# Side-chain changes in a minibinder against an Idiomarinaceae 3'-5' exonuclease

A tyrosine on a helix near the C-terminus of the target, a 3'-5' exonuclease from Idiomarinaceae, offers a binder both an aromatic ring to lean on and a hydroxyl for hydrogen bonding. Around it lie other helical residues and two loops rich in nonpolar side chains. A 69-residue minibinder is varied against this site, each step modifying the incumbent, the best design so far. Nothing here is assayed: all structures and effects on binding are a model's predictions.

Target sequence: MGYWLNRLASWYQRRTLLNRPWQQLRYVALDIETNGLDPKQHDILAIAWLSINPPLMDIGHAEHHIFPADHVVLGQSPVIHGLTRNDFTACSAPKQVLQQLAIDLQNAVLVCHHRRLDWAFLQSAAKHYGISLKPLAIFDTLAFEQQRLQRQPQYQHGLPPALLTLSACRDRYLLPQYTAHNALDDAISCAELFLAEVYQAADENAQVGQLLRRFFN

Starting binder: LSGFSRIQAEVGPDFVTLKVQSRADGKWSLILLPLERIGELYDEYDADEQAQVDAYRDRIEAALEAARQ

A model of the two together, with the target as the first chain:
């Protein structure tokens, strides 16, 4: 198929999918662990993701990968709890992991908490390996909750960042208590927050494109 | 969801999380639902599962009543 026909078909497919009721799409909730906050200076240590077909979160087929430890300098930054000696001996090849992620993101909406950080790390790593990550759209659970809270009078002068952590957002929706020890726990917790946020903001017929235009376009 | 067995639920004021296991391959999934939707799958459960839903419905009703206070 020619270049222009492929672009038009991709644009039409994306537009058609984003006009479906939100519960009829597939989502991929994702989290990463890093040794810092700067994609230019820091590395991905772990990555996890799982598919969501609302209301179902497929934890049994979730992906959870530890990247090689040879470039991790102990004492540079506290490694987030959950990484042990055994985790480092069971590392995955980053290129193969990102190739699988690219496949799993096809025709799916990426869900993450604070997309700017996670997406920047993912884009940097994918570029390094020549991999294209092309989700239909990105739903940022932090940005969604930020918009909701900013409508309240007490926050018109700004929101403290502590109110927008994954844990604080989950508590506000009265979600079940969780213990976050690794990227997989956080990806699952983000998936639950995503469902809670959309359940509260929209009925079952709301289109994903309309939700995303309100908050991300 | 008829292909799943339900093993546990965690009930909050607004949402229920169900942990379910596929009968075909034993893999786990989570379901998150608003409390008012817990019954949408009721007729797809066997009698033991329906009893569990009924017990959680009572807890859900109690939680909803408390939240109205």
């Amino acid at each position: 198929m020619g270049y222009w026909l492929n672009r038009l078909a991709s644009w039409y497919q994306r537009r058609t999918l984003l006009n479906r009721p939100w519960q009829q799409l597939r989502y991929v909730a994702l989290d990463i662990e890093t040794n810092g906050l700067d994609p230019k200076q820091h590395d991905i240590l772990a990555i996890a993701w799982l598919s969501i077909n609302p209301p179902l979160m497929d934890i049994g087929h979730a992906e959870h990968h530890i990247f090689p430890a040879d470039h991790v300098v102990l004492g540079q930054s506290p490694v987030i709890h959950g990484l042990t000696r055994n985790d480092f001996t069971a590392c995955s090849a980053p290129k193969q992991v990102l190739q699988q992620l690219a496949i799993d993101l096809q025709n799916a909406v990426l869900v993450c908490h604070h997309r700017r950080l996670d997406w920047a790390f993912l884009q940097s790593a994918a570029k390094h390996y020549g991999i294209s990550l092309k989700p239909l759209a990105i739903f940022d659970t932090l940005a969604f909750e930020q918009q909701r809270l900013q409508r309240q009078p007490q926050y018109q002068h700004g929101l403290p960042p502590a109110l927008l952590t994954l844990s604080a957002c989950r508590d506000r929706y009265l979600l079940p208590q969780y213990t976050a020890h690794n990227a997989l726990d956080d990806a699952i917790s983000c998936a639950e927050l995503f469902l809670a946020e959309v359940y509260q903001a929209a009925d079952e017929n709301a289109q994903v494109g309309q939700l995303l235009r309100r908050f991300f376009n | 969801l008829s292909g799943f067995s339900r093993i546990q639920a965690e009930v909050g004021p607004d949402f229920v999380t169900l942990k379910v296991q596929s009968r075909a391959d034993g893999k786990w999934s989570l379901i998150l639902l608003p409390l008012e939707r817990i019954g949408e799958l009721y007729d797809e459960y066997d009698a033991d599962e329906q009893a569990q839903v009924d017990a959680y419905r009572d807890r859900i009703e109690a939680a909803l009543e408390a939240a109205r206070q």

Initially, the binder's third strand runs along one target loop, with W28, L30 and L32 forming backbone hydrogen bonds to target G60, M57 and P55, respectively. Binder F15, L32 and P34 meet the helix bearing the tyrosine, Y199, while binder E10 and P13 touch the other loop at target P176 and L174.

## F15L

It seems from the prediction that F15L, placed in the incumbent, is unfavorable to binding. On the second strand, F15 rests against target L175, A196 and Y199, whereas leucine only grazes these and Y173. Binder E10, W28 and L32 also lose contacts with target P176, I59 and L175, respectively. The smaller side chain probably cannot fill the ring's space, and F15 stays.

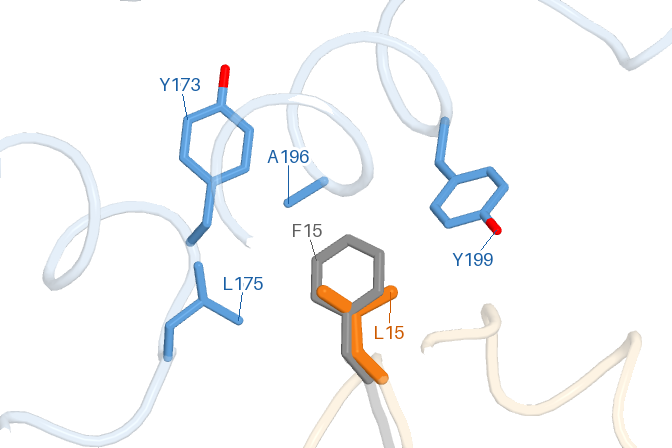
F15L is shown with the old side chain in gray, the new one in orange, and target Y173, L175, A196 and Y199 in blue. These views use one predicted model apiece and draw its polar contacts as dashes; the text follows the consensus of the predictions, so the two can differ.

## I31M

In comparison to the incumbent, the binder carrying I31M shows a loss of predicted affinity. Either side chain at this third-strand position lies against target P55 and L56, but with methionine, binder S29 loses touch with L56. Branched isoleucine may support the strand better than flexible methionine, and it is retained.

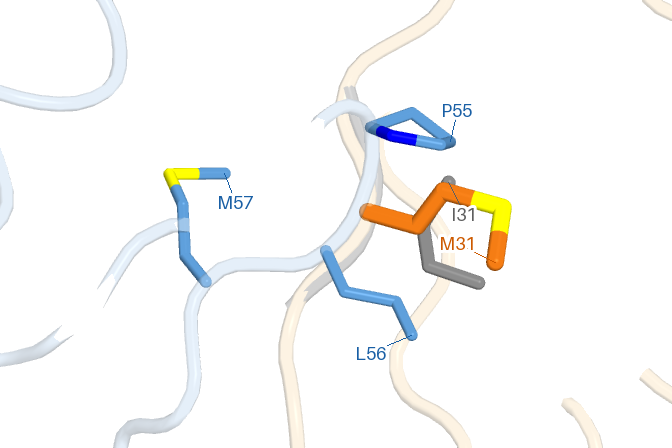
I31M is shown beside target P55, L56 and M57.

## L32Y and L33M

Binding is modelled for the variant with L32Y and L33M, and the result is a large loss relative to the incumbent. Binder L32 sits among target L175, E192, L195 and A196, while L33 touches target P55. The variant cannot be placed reliably. Tyrosine may be too bulky here, but its effect is inseparable from methionine's, and both are dropped.

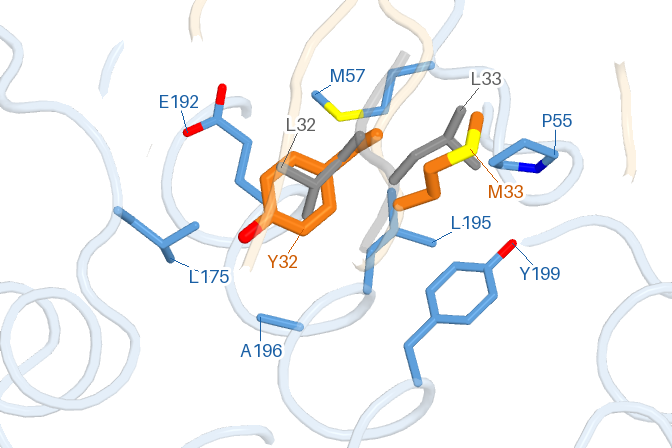
L32Y and L33M are shown with target residues including P55, E192, L195 and Y199.

## D14L and E44Q

The variant with D14L and E44Q is predicted to bind far more tightly than the incumbent. In a binder loop, D14 only brushes target Y173 and L174, whereas leucine settles against L174, plausibly giving it a nonpolar partner in place of a charge. Position 44, on the first helix, has no lasting target contact before or after. The contacts point to D14L, though this step does not isolate it. Both changes enter the incumbent.

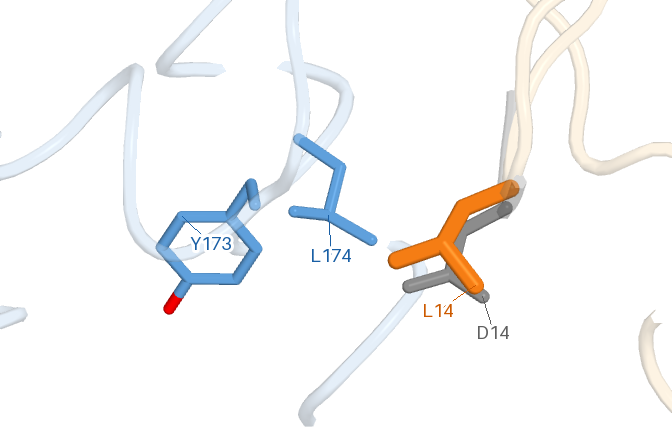
D14L is shown beside target Y173 and L174.

## T17I

Placed in the new incumbent, T17I seems highly favorable to predicted binding. Threonine at this second-strand position makes no persistent target contact, but isoleucine reaches target P176. Binder L32 also exchanges its contact with target L175 for one with Y199. Isoleucine preserves the branching that suits a strand and probably helps by covering the proline ring with hydrocarbon. The change is carried forward.

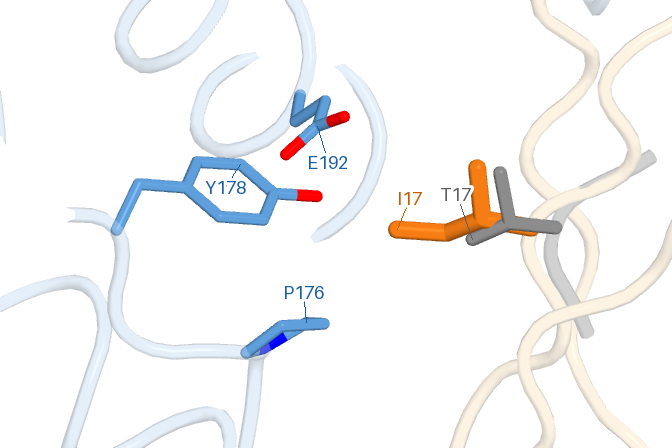
T17I is shown with target P176, Y178 and E192.

## L14D

Compared with the incumbent, the binder carrying L14D shows a large loss of computed affinity. Restoring aspartate removes the leucine that meets target L174, and no dependable binding arrangement emerges. Because binder Q44 is still present, this step isolates position 14 and supports crediting the earlier gain to leucine, which stays.

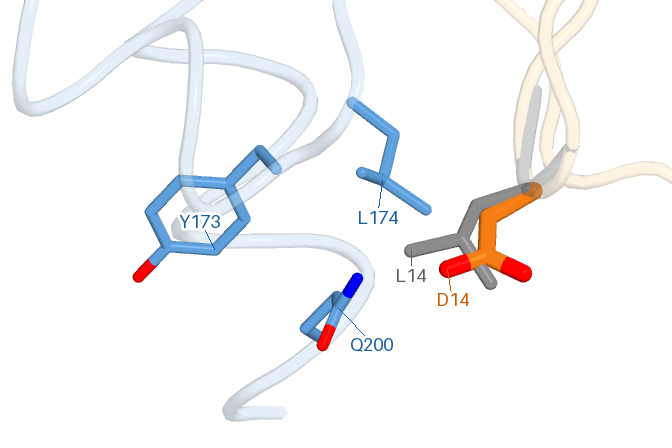
L14D is shown with target Y173, L174 and Q200.

## L14D and I17T

When binding is computed for L14D with I17T, the result is a large loss against the incumbent. Binder D14 merely skims target Y173 and L174, as T17 does target P176 and E192. Binder L32 shifts its packing from target Y199 to L175 and A196, and binder F15 loses target Q200. Weaker nonpolar contact probably explains the loss, although the contacts do not show why this variant can be placed when L14D alone cannot. Neither reversal is kept.

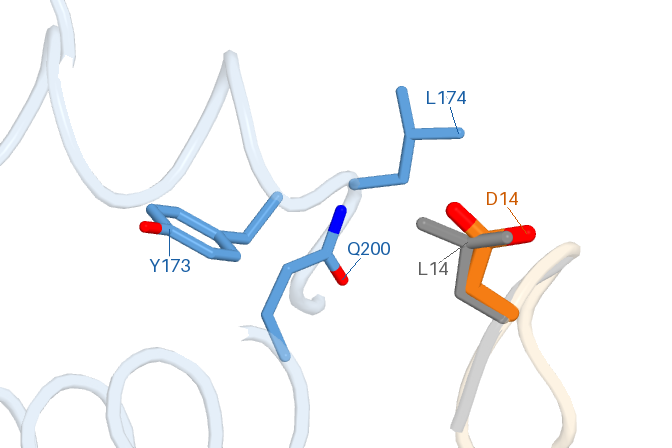
L14D, one of the paired changes, is shown with target Y173, L174 and Q200.

## I17T and L32D

The variant with I17T and L32D is expected to bind far less tightly than the incumbent. It gives up the isoleucine on target P176 and the leucine against target E192, L195 and Y199, and its position on the target is uncertain. Aspartate would be costly to bury near E192, but either change could contribute. The incumbent stands.

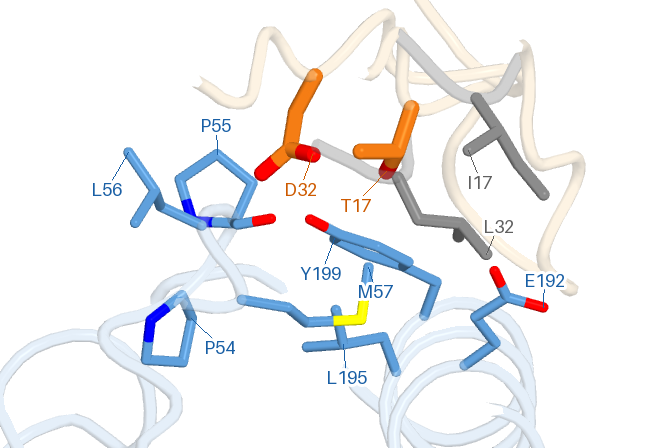
L32D and I17T are laid onto the earlier design's pose, with target residues including P55, E192, L195 and Y199.

## L30F and L32V

Together, L30F and L32V seem strongly unfavorable to modelled binding. Binder F30 keeps target M57 and I59 and adds I188, while V32 retains its backbone hydrogen bonds but packs against target L195 alone. Binder W28 trades packing on target I59 for a backbone hydrogen bond, and the incumbent's salt bridge from R37 to target E204 disappears. The added contacts apparently cannot offset those lost, and the pair is discarded.

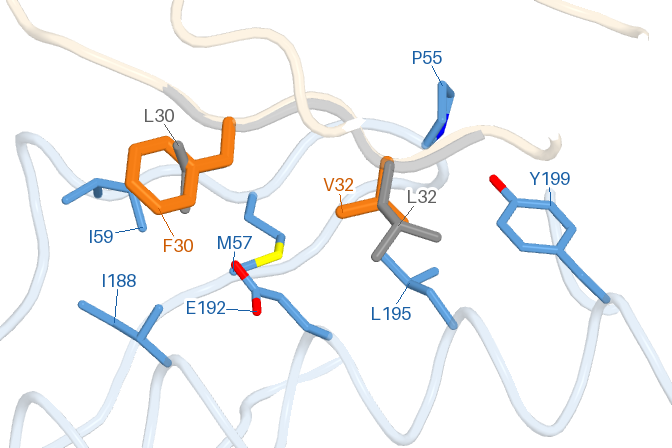
L32V and L30F are shown with target residues including M57, I59, I188 and L195.

## F15V and P34L

Relative to the incumbent, the binder carrying F15V and P34L shows a steep fall in predicted affinity. Both original residues lean on target Y199, and F15 also meets target L175, A196 and Q200. With no trustworthy model of the complex, a poorer fit around the tyrosine is only an inference, and neither change can be singled out. Both are rejected.

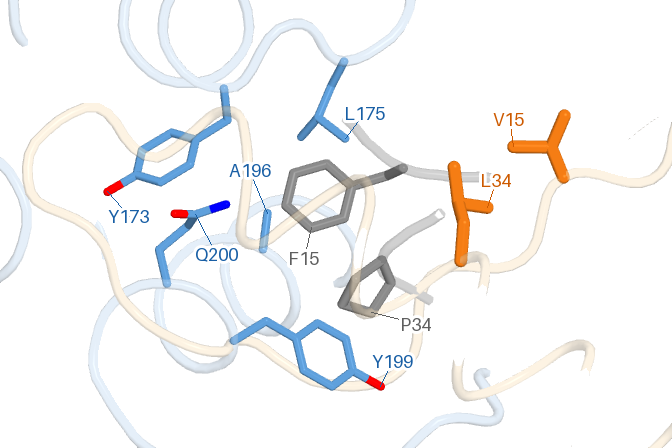
F15V and P34L are laid onto the earlier design's pose, with target Y173, L175, A196, Y199 and Q200.

## P13Y

Binding is predicted for the P13Y variant, and the result is a large loss relative to the incumbent. Tyrosine keeps this loop position's contact with target L174, and binder L14 even gains target Y173, so the contacts do not explain the outcome. Proline may hold the loop in a useful shape, and it remains.

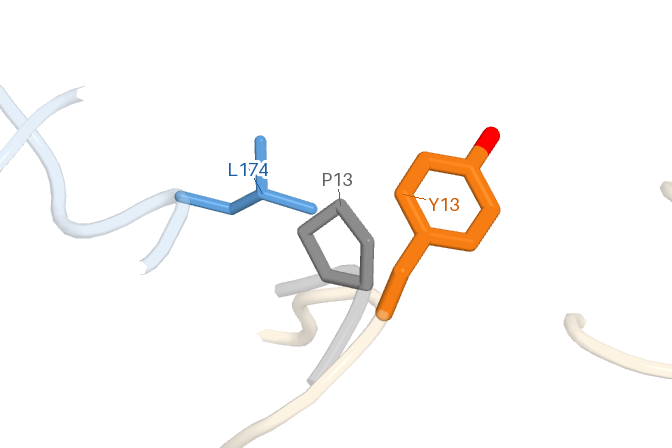
P13Y is shown beside target L174.

## E10D and R37P

The variant with E10D and R37P is computed to bind much more weakly than the incumbent. On the first strand, the shorter D10 scarcely reaches target P176, on which E10 rests. On the first helix, P37 gives up arginine's salt bridge to target E204 and may also strain the backbone. Their shares in the loss are unresolved, and neither is adopted.

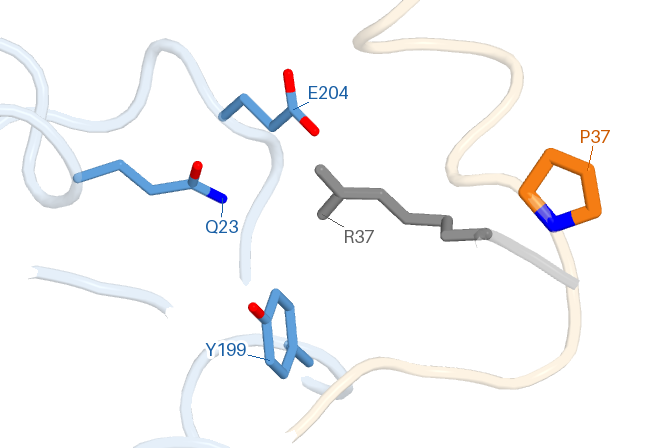
R37P is shown with target Q23, Y199 and E204.

## W28V and L32I

It seems that W28V and L32I, placed in the incumbent, are very unfavorable to predicted binding. Binder V28 preserves the contacts with target I59 and G60. Binder I32 keeps target L195 but loses packing against E192 and Y199, along with the backbone hydrogen bond to P55. Elsewhere, binder L14 gains target Y173, while target E204 loses both its salt bridge to binder R37 and its nearness to the like-charged binder E40. Isoleucine's earlier branch may fit poorly, though W28V could also matter. The incumbent is unchanged.

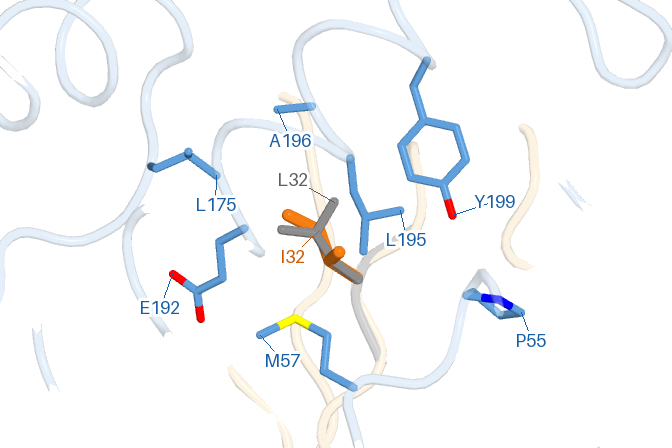
L32I is shown with target residues including P55, E192, L195 and Y199.

## L30R

In comparison to the incumbent, the binder carrying L30R shows a large drop in modelled affinity. Arginine gains a hydrogen bond to target Y178 and a salt bridge to E192, but stops packing against M57. Along the strand, binder K27, W28 and S29 lose their packing on target H61, I59 and L56, respectively, although S29 gains hydrogen bonds to the target backbone. The polar gains apparently do not repay the lost nonpolar fit, and L30 stays.

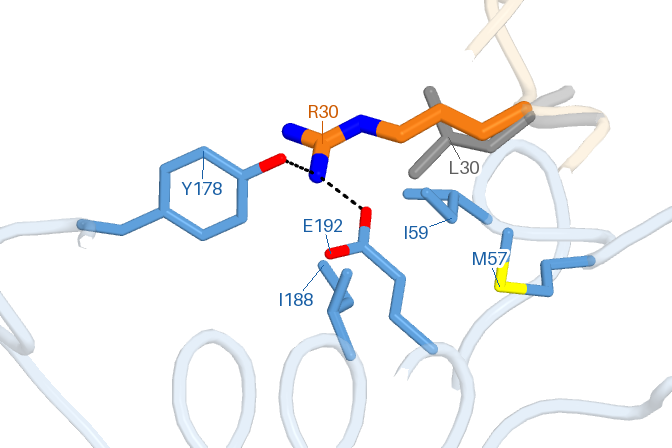
L30R is shown with target M57, I59, Y178, I188 and E192.

## L30K

For the L30K variant, the computed result is a large loss of binding relative to the incumbent. Lysine also bonds with target Y178 and E192, yet keeps leucine's contacts with M57 and I59, while binder R37 loses its salt bridge. Lost packing therefore cannot explain both charged variants, and the cost of partly burying a charge is a likelier common cause. Leucine is again retained.

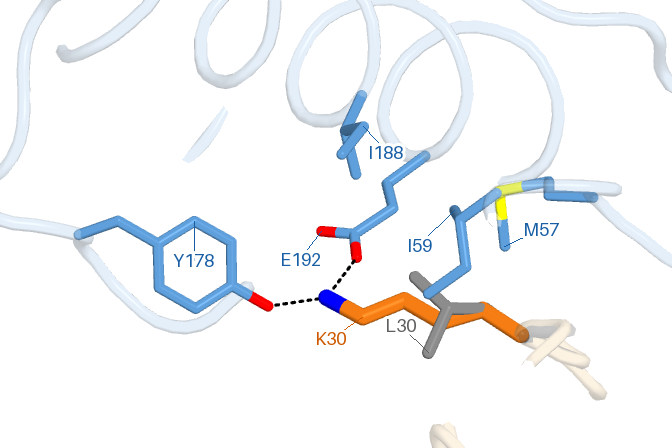
L30K is shown among target M57, I59, Y178, I188 and E192.

## L30W and I31V

The variant with L30W and I31V is predicted to hold the target far less tightly than the incumbent does. Tryptophan adds contacts with target I188 and E192, while valine keeps target P55 but loses L56. Binder W28 loses target I59, and binder R37 and E40 no longer engage target E204. Bulk at position 30 may displace its neighbors, but the shorter residue 31 could equally be responsible. Neither is kept.

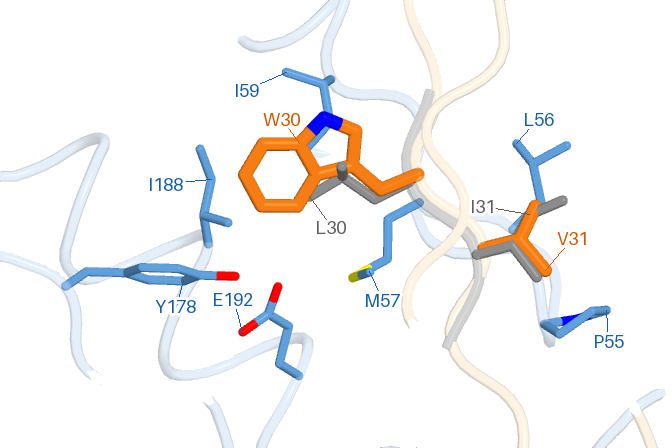
L30W and I31V are shown with target residues including P55, L56, I59, I188 and E192.

## F15I

In the incumbent, F15I seems strongly unfavorable to computed binding. Isoleucine holds on to target L175 but loses A196, Y199 and Q200. As with leucine here, nonpolar character appears insufficient without the reach of the ring, so F15 remains.

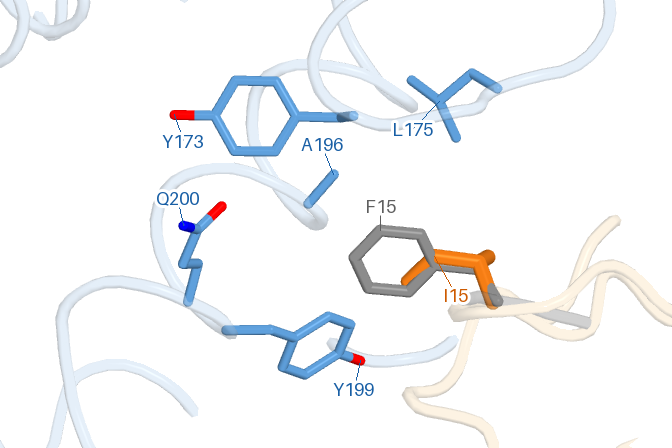
F15I is shown with target Y173, L175, A196, Y199 and Q200.

## F15G and L33F

Against the incumbent, the binder carrying F15G and L33F shows a large loss of expected affinity. Glycine removes the ring facing the target helix, phenylalanine enlarges the side chain beside target P55, and the complex has no reliable predicted structure. This agrees with the other replacements of F15, although L33F may contribute. Both are set aside.

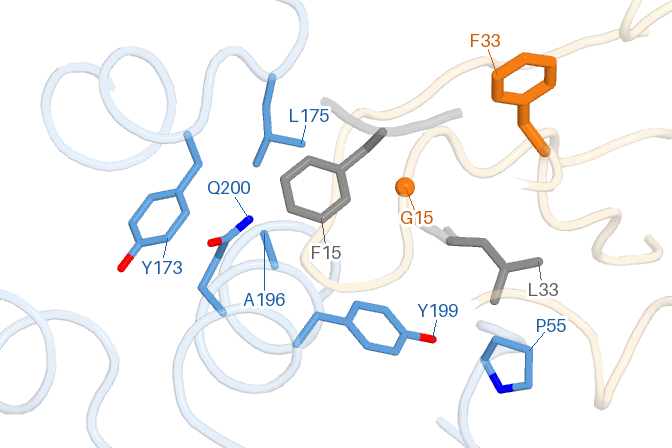
F15G and L33F are laid onto the earlier design's pose, with target residues including P55, L175, A196 and Y199.

## The design with D14L, T17I and E44Q

The best design overall carries D14L, T17I and E44Q, and is predicted to bind far better than the starting binder.

Final binder: LSGFSRIQAEVGPLFVILKVQSRADGKWSLILLPLERIGELYDQYDADEQAQVDAYRDRIEAALEAARQ

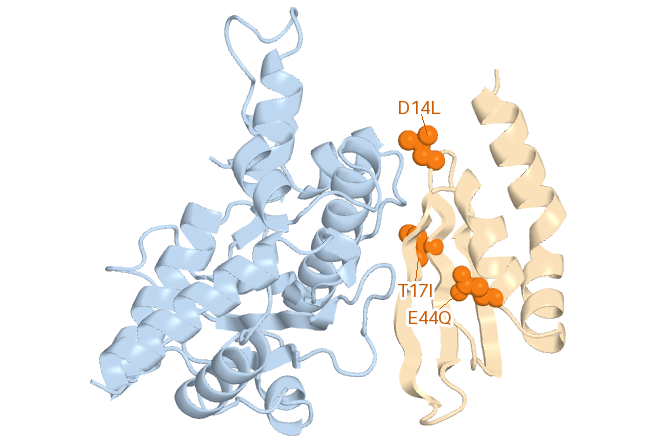
The whole final complex is shown with the target in pale blue, the binder in pale orange, and side chains that differ from the start as orange spheres.

The predictions favor a binder strand hydrogen bonded along target P55 to G60, with leucine at position 30 and isoleucine at 31. Against the target helix, they favor phenylalanine at 15 and leucine at 32, although the evidence for L32 comes only from paired changes. At the other target loop, they favor proline at 13, leucine at 14 against target L174, and isoleucine at 17 against target P176. The salt bridge from binder R37 to target E204 may help, but is never tested alone.

The predictions disfavor smaller side chains at 15, aspartate at 14, threonine at 17, and positive charge at 30, even when it forms a salt bridge. Overall, they favor nonpolar side chains that cover the target's available hydrophobic surface while leaving the paired strand undisturbed.